# Nanobody substitutions against a Microbacterium S9 peptidase

The target was the peptidase S9 prolyl oligopeptidase catalytic domain-containing protein from Microbacterium sp. 18062.

Target sequence: MHERLSQNIADGIVAAPLFLGQGIDDEVIPITMQRALDAKLCASGRTVETHEYPGRSHMGVIAQDSPLIDDLFAWADAVAAGAAPGNCGS

Starting nanobody, numbered sequentially along the chain: EVQLVESGGGLVQPGGSLRLSCAASGVTFSDHAMGWFRQAPGKGREFVATHASIYGIYRTNYADSVKGRFTISRDNAGNSVYLQMNSLRAEDTAVYYCLFVPLFGFIISPGDLYWGQGTQVTVSS

Every structure and outcome here came from computer prediction, with nothing measured in the lab.

## 1. A33L, I54L and R59K

The first candidate combined A33L, I54L and R59K, and it ranked far lower than the starting design. Originally, Ala33 in CDR1 had packed against target Ile69 and Phe73. In CDR2, Ile54 had touched target Ile62, while Arg59 lay against target Gln64 and Ile69 and hydrogen-bonded to the Ser66 backbone. The candidate could not be placed reliably on the target, and no single substitution could be blamed. The starting nanobody remained the working design.

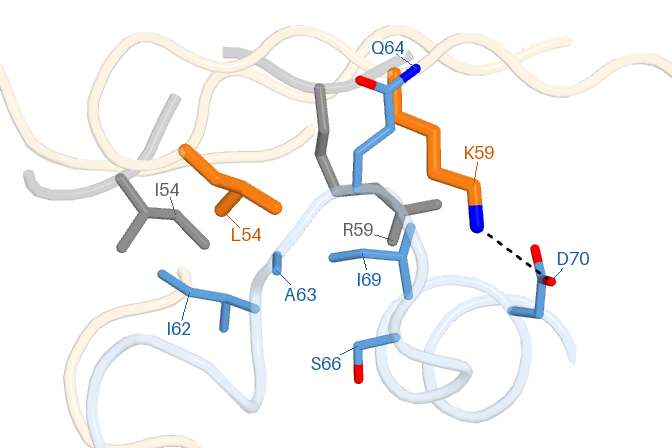
R59K and I54L near target Ile62, Gln64, Ser66 and Ile69, with old side chains in gray, new ones in orange and target residues in blue. In every panel, a dashed line is a polar contact in that particular model; the text follows the consensus of the predictions, so the two can differ.

## 2. A33L

A33L alone gave a much poorer predicted binder, again without a dependable binding mode. Alanine's methyl group already reached target Ile69 and Phe73, so leucine probably had no room against that helix. This substitution could have accounted for the previous result by itself, and it was dropped.

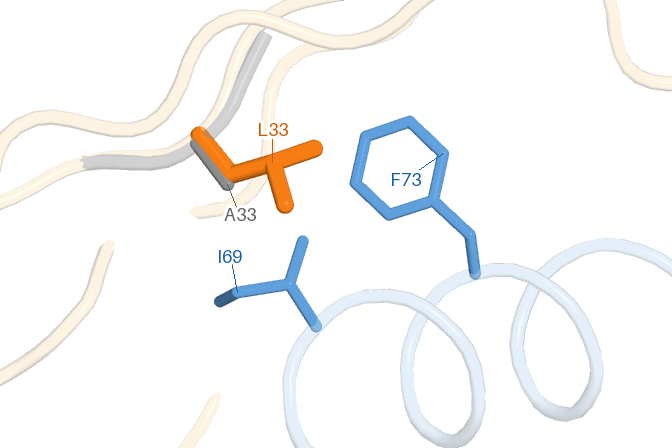
A33L laid onto the earlier design's pose, beside target Ile69 and Phe73.

## 3. H32Y and I108V

Together, H32Y and I108V were predicted to strengthen binding. Position 32 in CDR1 had no persistent target contact as either histidine or tyrosine. In CDR3, Val108 kept isoleucine's backbone hydrogen bond to target Phe19 and its packing against Phe19, Leu72 and Trp75. Valine is smaller but still β-branched, which suits a backbone paired with a strand. The unchanged contacts did not explain the gain or show which substitution supplied it. Both entered the working design.

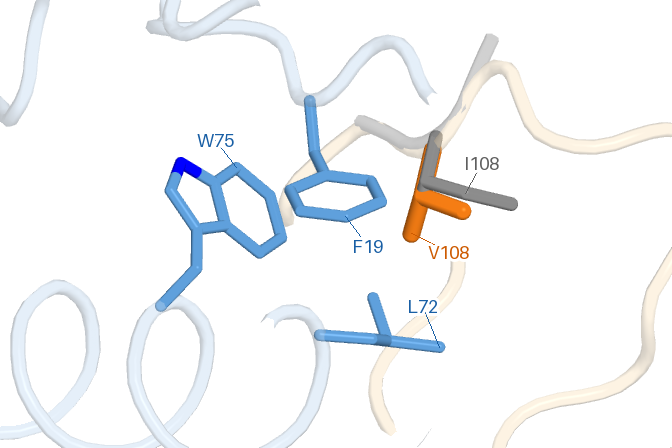
I108V with target Phe19, Leu72 and Trp75.

## 4. P110H

The P110H candidate ranked lower than the working design. Pro110 in CDR3 had rested against target Ala16, Pro17, Trp75 and Val79. Histidine kept Pro17 and Val79 and added a backbone hydrogen bond to Pro17, but lost Ala16 and Trp75. Binder Val108 also stopped packing on target Phe19. Proline's compact, rigid ring seemed to be worth more than the new bond, and it stayed.

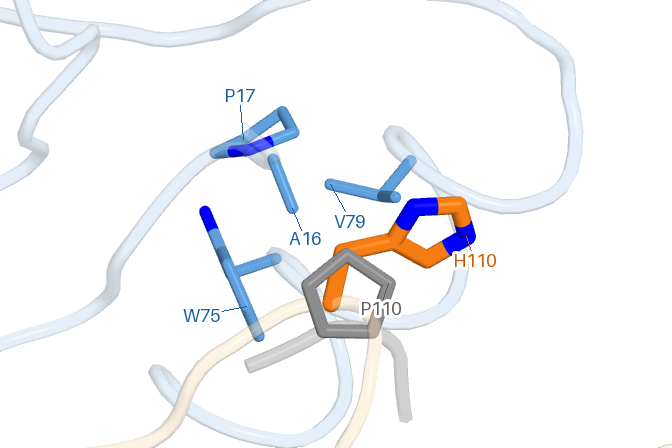
P110H with target Ala16, Pro17, Trp75 and Val79.

## 5. T50V

T50V, in CDR2, was predicted to weaken binding. Valine swapped threonine's hydroxyl for a methyl and packed against the same target residues, Ile69 and Phe73. Nearby, binder Leu103 gained contact with target Ile69 as binder Ala33 lost it, and binder Tyr55 left target Ile62. These shifts suggested a slightly disturbed fit, though they gave no clear cause. Thr50 was retained.

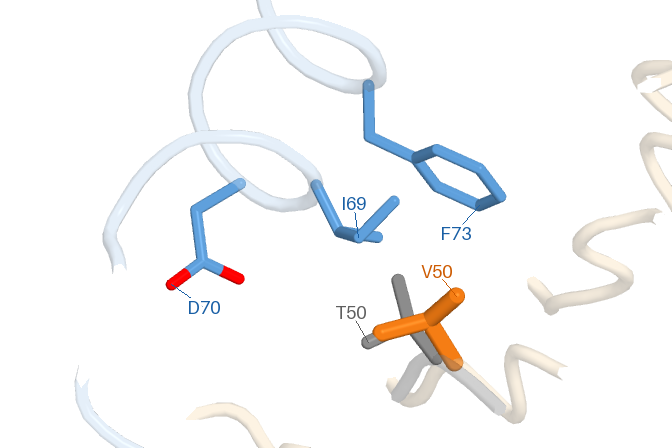
T50V with target Ile69, Asp70 and Phe73.

## 6. L113I

With L113I, the nanobody became a far poorer predicted binder. Both side chains at this CDR3 position packed against target Trp75 and Ala76, and binder Tyr55 even gained packing on target His58. The contacts therefore did not account for the drop. Isoleucine branches closer to the backbone and may have suited the loop's shape less well, so leucine stayed.

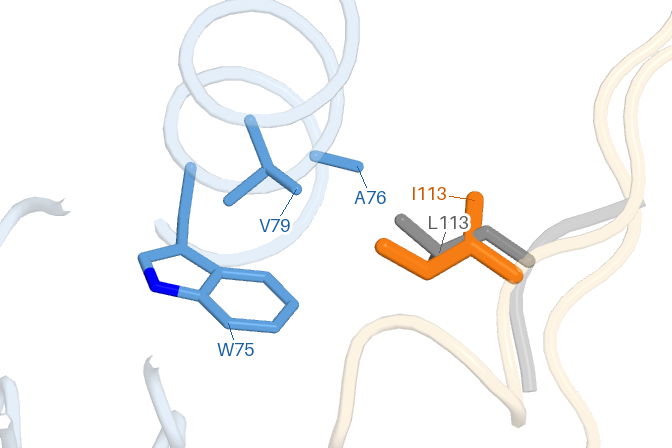
L113I with target Trp75, Ala76 and Val79.

## 7. S109L

S109L sent the candidate far down the ranking. Ser109 in CDR3 had only brushed target Pro17, Leu18 and Trp75, and with leucine the complex had no trustworthy arrangement. Serine's light contact did not necessarily mean spare room: a larger side chain may have crowded the place where CDR3 met the target strand. The working design was unchanged.

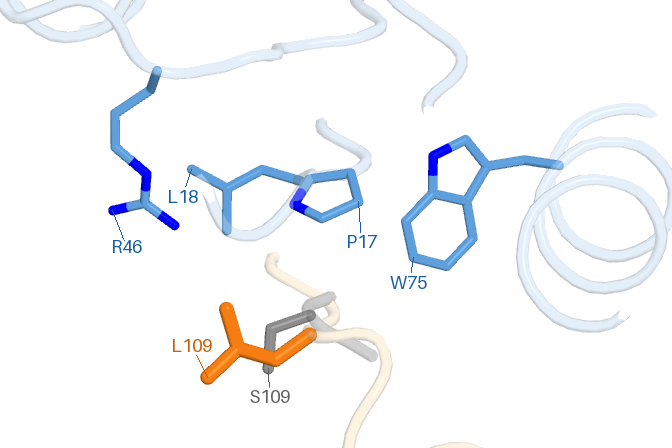
S109L with target Pro17, Leu18, Arg46 and Trp75.

## 8. Y55L and S109W

Pairing Y55L with S109W was predicted to weaken binding sharply. Tyr55 in CDR2 had hydrogen-bonded to target His58 and packed against Met59 and Ile62. Leucine offered neither its hydroxyl nor its ring, while tryptophan put still more bulk at binder position 109. No reliable placement emerged to separate the two effects, and neither substitution was kept.

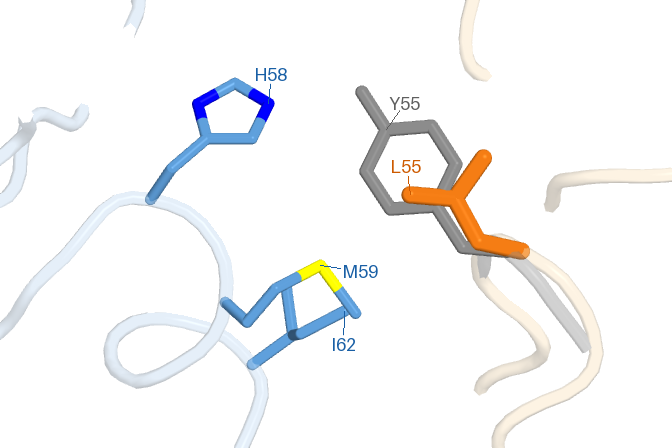
Y55L laid onto the earlier design's pose, beside target His58, Met59 and Ile62.

## 9. Y55F, I107R and S109I

The candidate carrying Y55F, I107R and S109I ranked far below the working design, with its position on the target uncertain. Phenylalanine lacked the hydroxyl that Tyr55 could offer target His58. Arginine brought a charge to CDR3 where Ile107 had packed against the nonpolar target Leu20, and isoleucine enlarged binder position 109. Any of these could have contributed, and all were discarded.

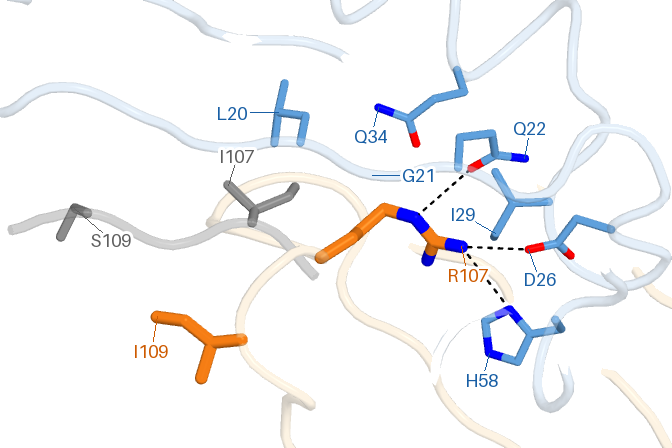
I107R and S109I, with target residues including Leu20, Gly21, Gln22 and Ile29.

## 10. R59E and S109H

R59E with S109H made a much poorer predicted binder. Binder Arg59 had lain against target Ile62, Ala63 and Gln64, hydrogen-bonding to the Ile62 backbone. Glutamate reversed its charge and could not donate such a bond. The candidate had no convincing docked structure, like every candidate that had enlarged binder Ser109, so the cost of the charge reversal remained unknown. Neither substitution was carried forward.

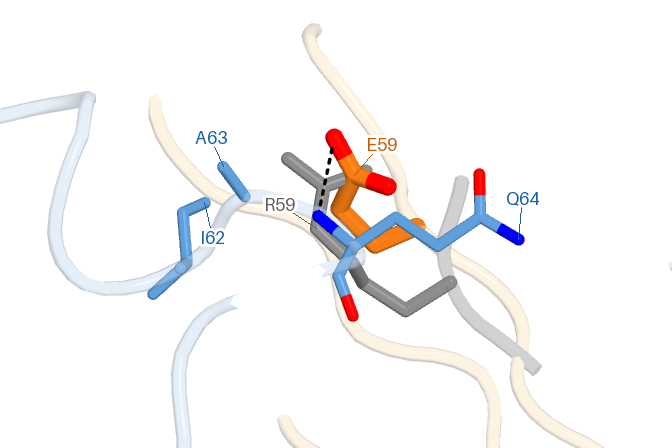
R59E with target Ile62, Ala63 and Gln64.

## 11. I57R

The I57R candidate ranked higher than the working design. Ile57 in CDR2 had only grazed target Met59 and Ile62, whereas arginine packed against Met59. Binder Ile54 also gained contact with target Ile69. No salt bridge appeared for Arg57, so the benefit plausibly came from its reach, with the long aliphatic stem lying against methionine. I57R joined the working design.

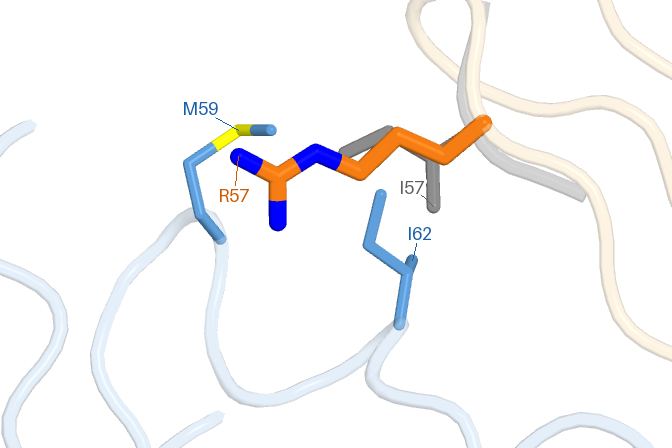
I57R with target Met59 and Ile62.

## 12. I107M

I107M was predicted to weaken binding. Ile107 had packed against target Leu20, and the longer methionine reached Leu18 and Leu37 as well. In CDR2, however, Ile54 lost target Ile69, and Arg59 lost a salt bridge to target Asp70 while gaining contact with Ala63. Wider local contact apparently came at the expense of the fit elsewhere. Isoleucine was kept.

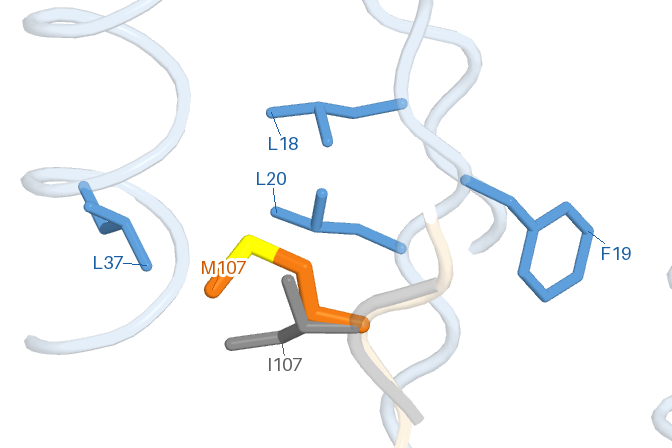
I107M with target Leu18, Phe19, Leu20 and Leu37.

## 13. S53R, Y55G and I107T

Combining S53R, Y55G and I107T produced a far poorer predicted binder. Position 53 in CDR2 had no lasting target contact before or after. Glycine gave up Tyr55's packing against target His58, Met59 and Ile62, and binder Arg57 lost Met59 too. In CDR3, the smaller, polar Thr107 only skimmed target Phe19 and Leu20. Lost packing in both loops was a likely cause, though the shares could not be separated. The candidate was set aside.

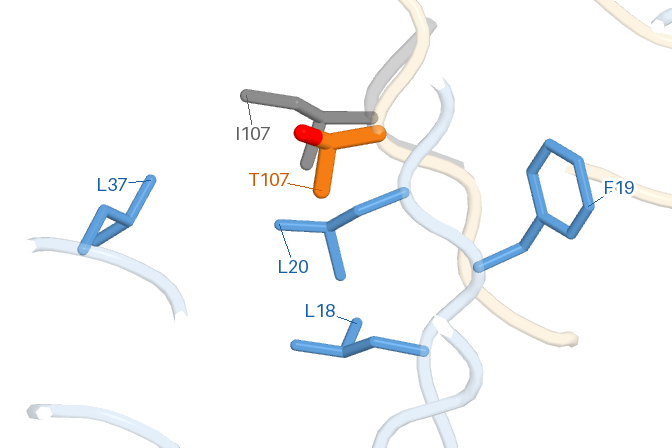
I107T with target Leu18, Phe19, Leu20 and Leu37.

## 14. Y55M

On its own, Y55M ranked lower. Methionine kept contact with target Met59 but not His58 or Ile62. Binder Ile54 lost target Ile69, and binder Phe106 moved from target Ile62 and Leu68 to Ile29. New contacts from binder Val101 to target Leu72 and binder Ile107 to target Leu37 did not compensate. Tyrosine's broad ring seemed to hold this patch together better than a flexible chain, and it was retained.

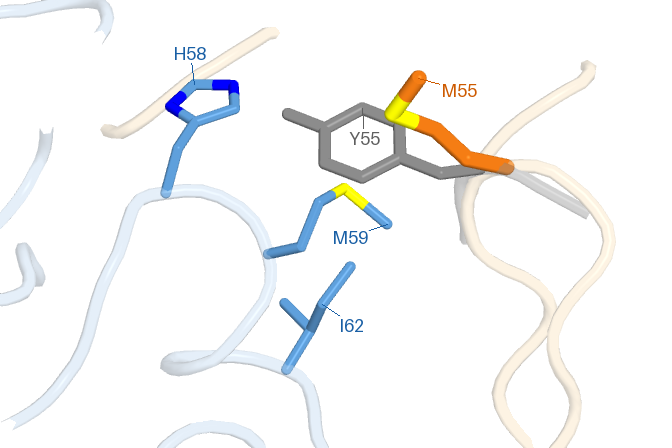
Y55M with target His58, Met59 and Ile62.

## 15. L113N

L113N was predicted to weaken binding greatly. Leu113 had covered target Trp75, Ala76 and Val79, a nonpolar helix surface with little to offer asparagine's amide, and the candidate could not be docked with confidence. Taken with L113I, this suggested that both leucine's hydrophobicity and its shape mattered. The working design kept leucine.

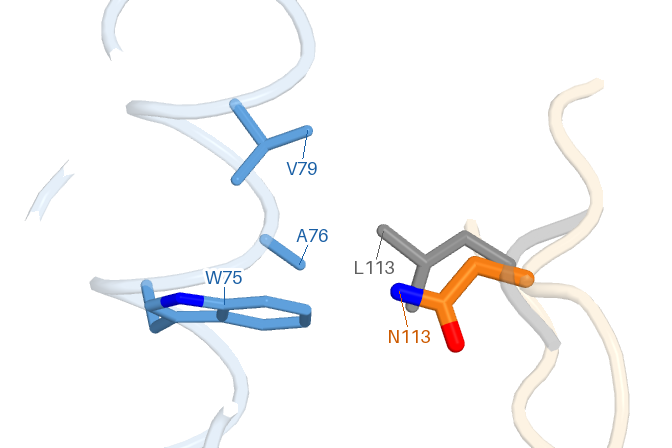
L113N laid onto the earlier design's pose, beside target Trp75, Ala76 and Val79.

## 16. S53Y, R59K and G111S

The combination of S53Y, R59K and G111S gave a better predicted binder. Binder positions 53 and 111 made no consistent target contact in either form. Lys59 gave up arginine's salt bridge to target Asp70, kept its packing on Gln64 and Ile69, added Ile62, and hydrogen-bonded to the backbones of Gln64 and Ser66. A backbone hydrogen bond to target Gln64 passed from binder Thr60 to Tyr58, and binder Ala33 lost target Ile69.

Lysine's amine appeared well suited to this target loop, but indirect help from the other substitutions could not be excluded. All three entered the working design.

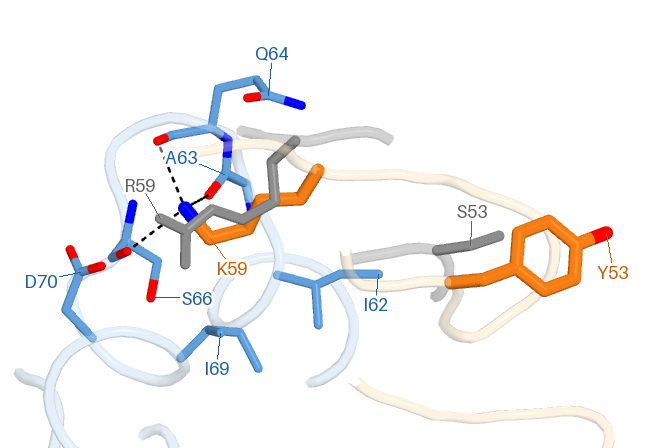
R59K and S53Y, with target residues including Ile62, Gln64, Ser66, Ile69 and Asp70.

## 17. M34H, P110L and S111N

With M34H, P110L and S111N, the candidate ranked much lower. Position 34 in CDR1 made only glancing contact with target Phe73 either way, and Asn111 in CDR3 newly brushed target Ala16. Like histidine earlier, Leu110 kept target Pro17 and Val79 and gained a backbone hydrogen bond to Pro17, but lost Ala16 and Trp75.

Binder Phe106 gained target Ile29, while binder Phe47 lost target Phe73 and binder Thr50 and Ala52 lost target Ile69. The hold on the helix seemed to loosen, though no one substitution could be held responsible. None was kept.

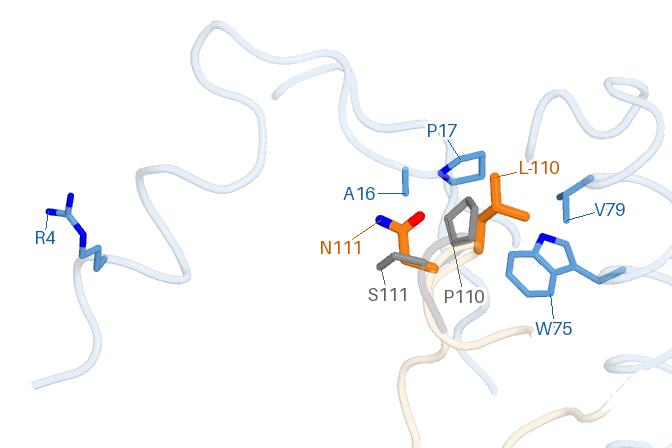
P110L and S111N with target Arg4, Ala16, Pro17, Trp75 and Val79.

## The resulting design

Candidate 16 was the best overall, carrying H32Y, S53Y, I57R, R59K, I108V and G111S. It ranked far higher than the starting nanobody, and its interface was predicted with confidence.

Final sequence: EVQLVESGGGLVQPGGSLRLSCAASGVTFSDYAMGWFRQAPGKGREFVATHAYIYGRYKTNYADSVKGRFTISRDNAGNSVYLQMNSLRAEDTAVYYCLFVPLFGFIVSPSDLYWGQGTQVTVSS

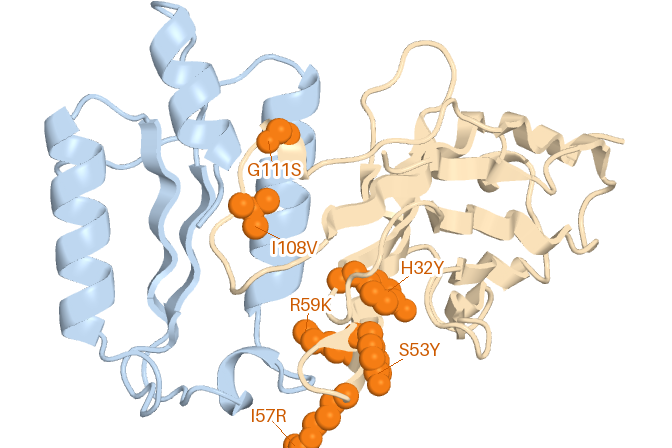
The whole final complex, with the target in pale blue, the binder in pale orange and side chains that differ from the start as orange spheres.

## What the predictions favored

The predictions favored close, largely nonpolar packing along the target helix from Leu68 to Ala80. Small binder residues Ala33, Thr50 and Ala52 sat against target Ile69 or Phe73, with binder Phe37, Phe47 and Leu99 also around Phe73. Binder Leu113 and Trp115 covered the Trp75 to Ala80 end. Framework Arg45 formed a salt bridge with target Asp77, and framework Asn61 hydrogen-bonded to target Asp70, although neither was varied.

At the target strand, the preferred CDR3 paired its backbone with Gly21 and Phe19 through Phe106 and Val108. It held a branched hydrophobic Ile107 against target Leu20, a small serine at 109, and proline at 110 against target Ala16, Pro17, Trp75 and Val79.

In CDR2, the predictions favored an aromatic Tyr55 across target His58, Met59 and Ile62, and a long Arg57 reaching target Met59. Lys59, donating hydrogen bonds to the target backbone at Gln64 and Ser66, was favored only as part of a combination.

The changes to avoid were added bulk at binder positions 33 and 109, and replacement of binder Tyr55, Ile107, Pro110 or Leu113 with the residues tried. Even the conservative T50V and L113I ranked lower, and extra contacts at one position did not guarantee a better predicted binder.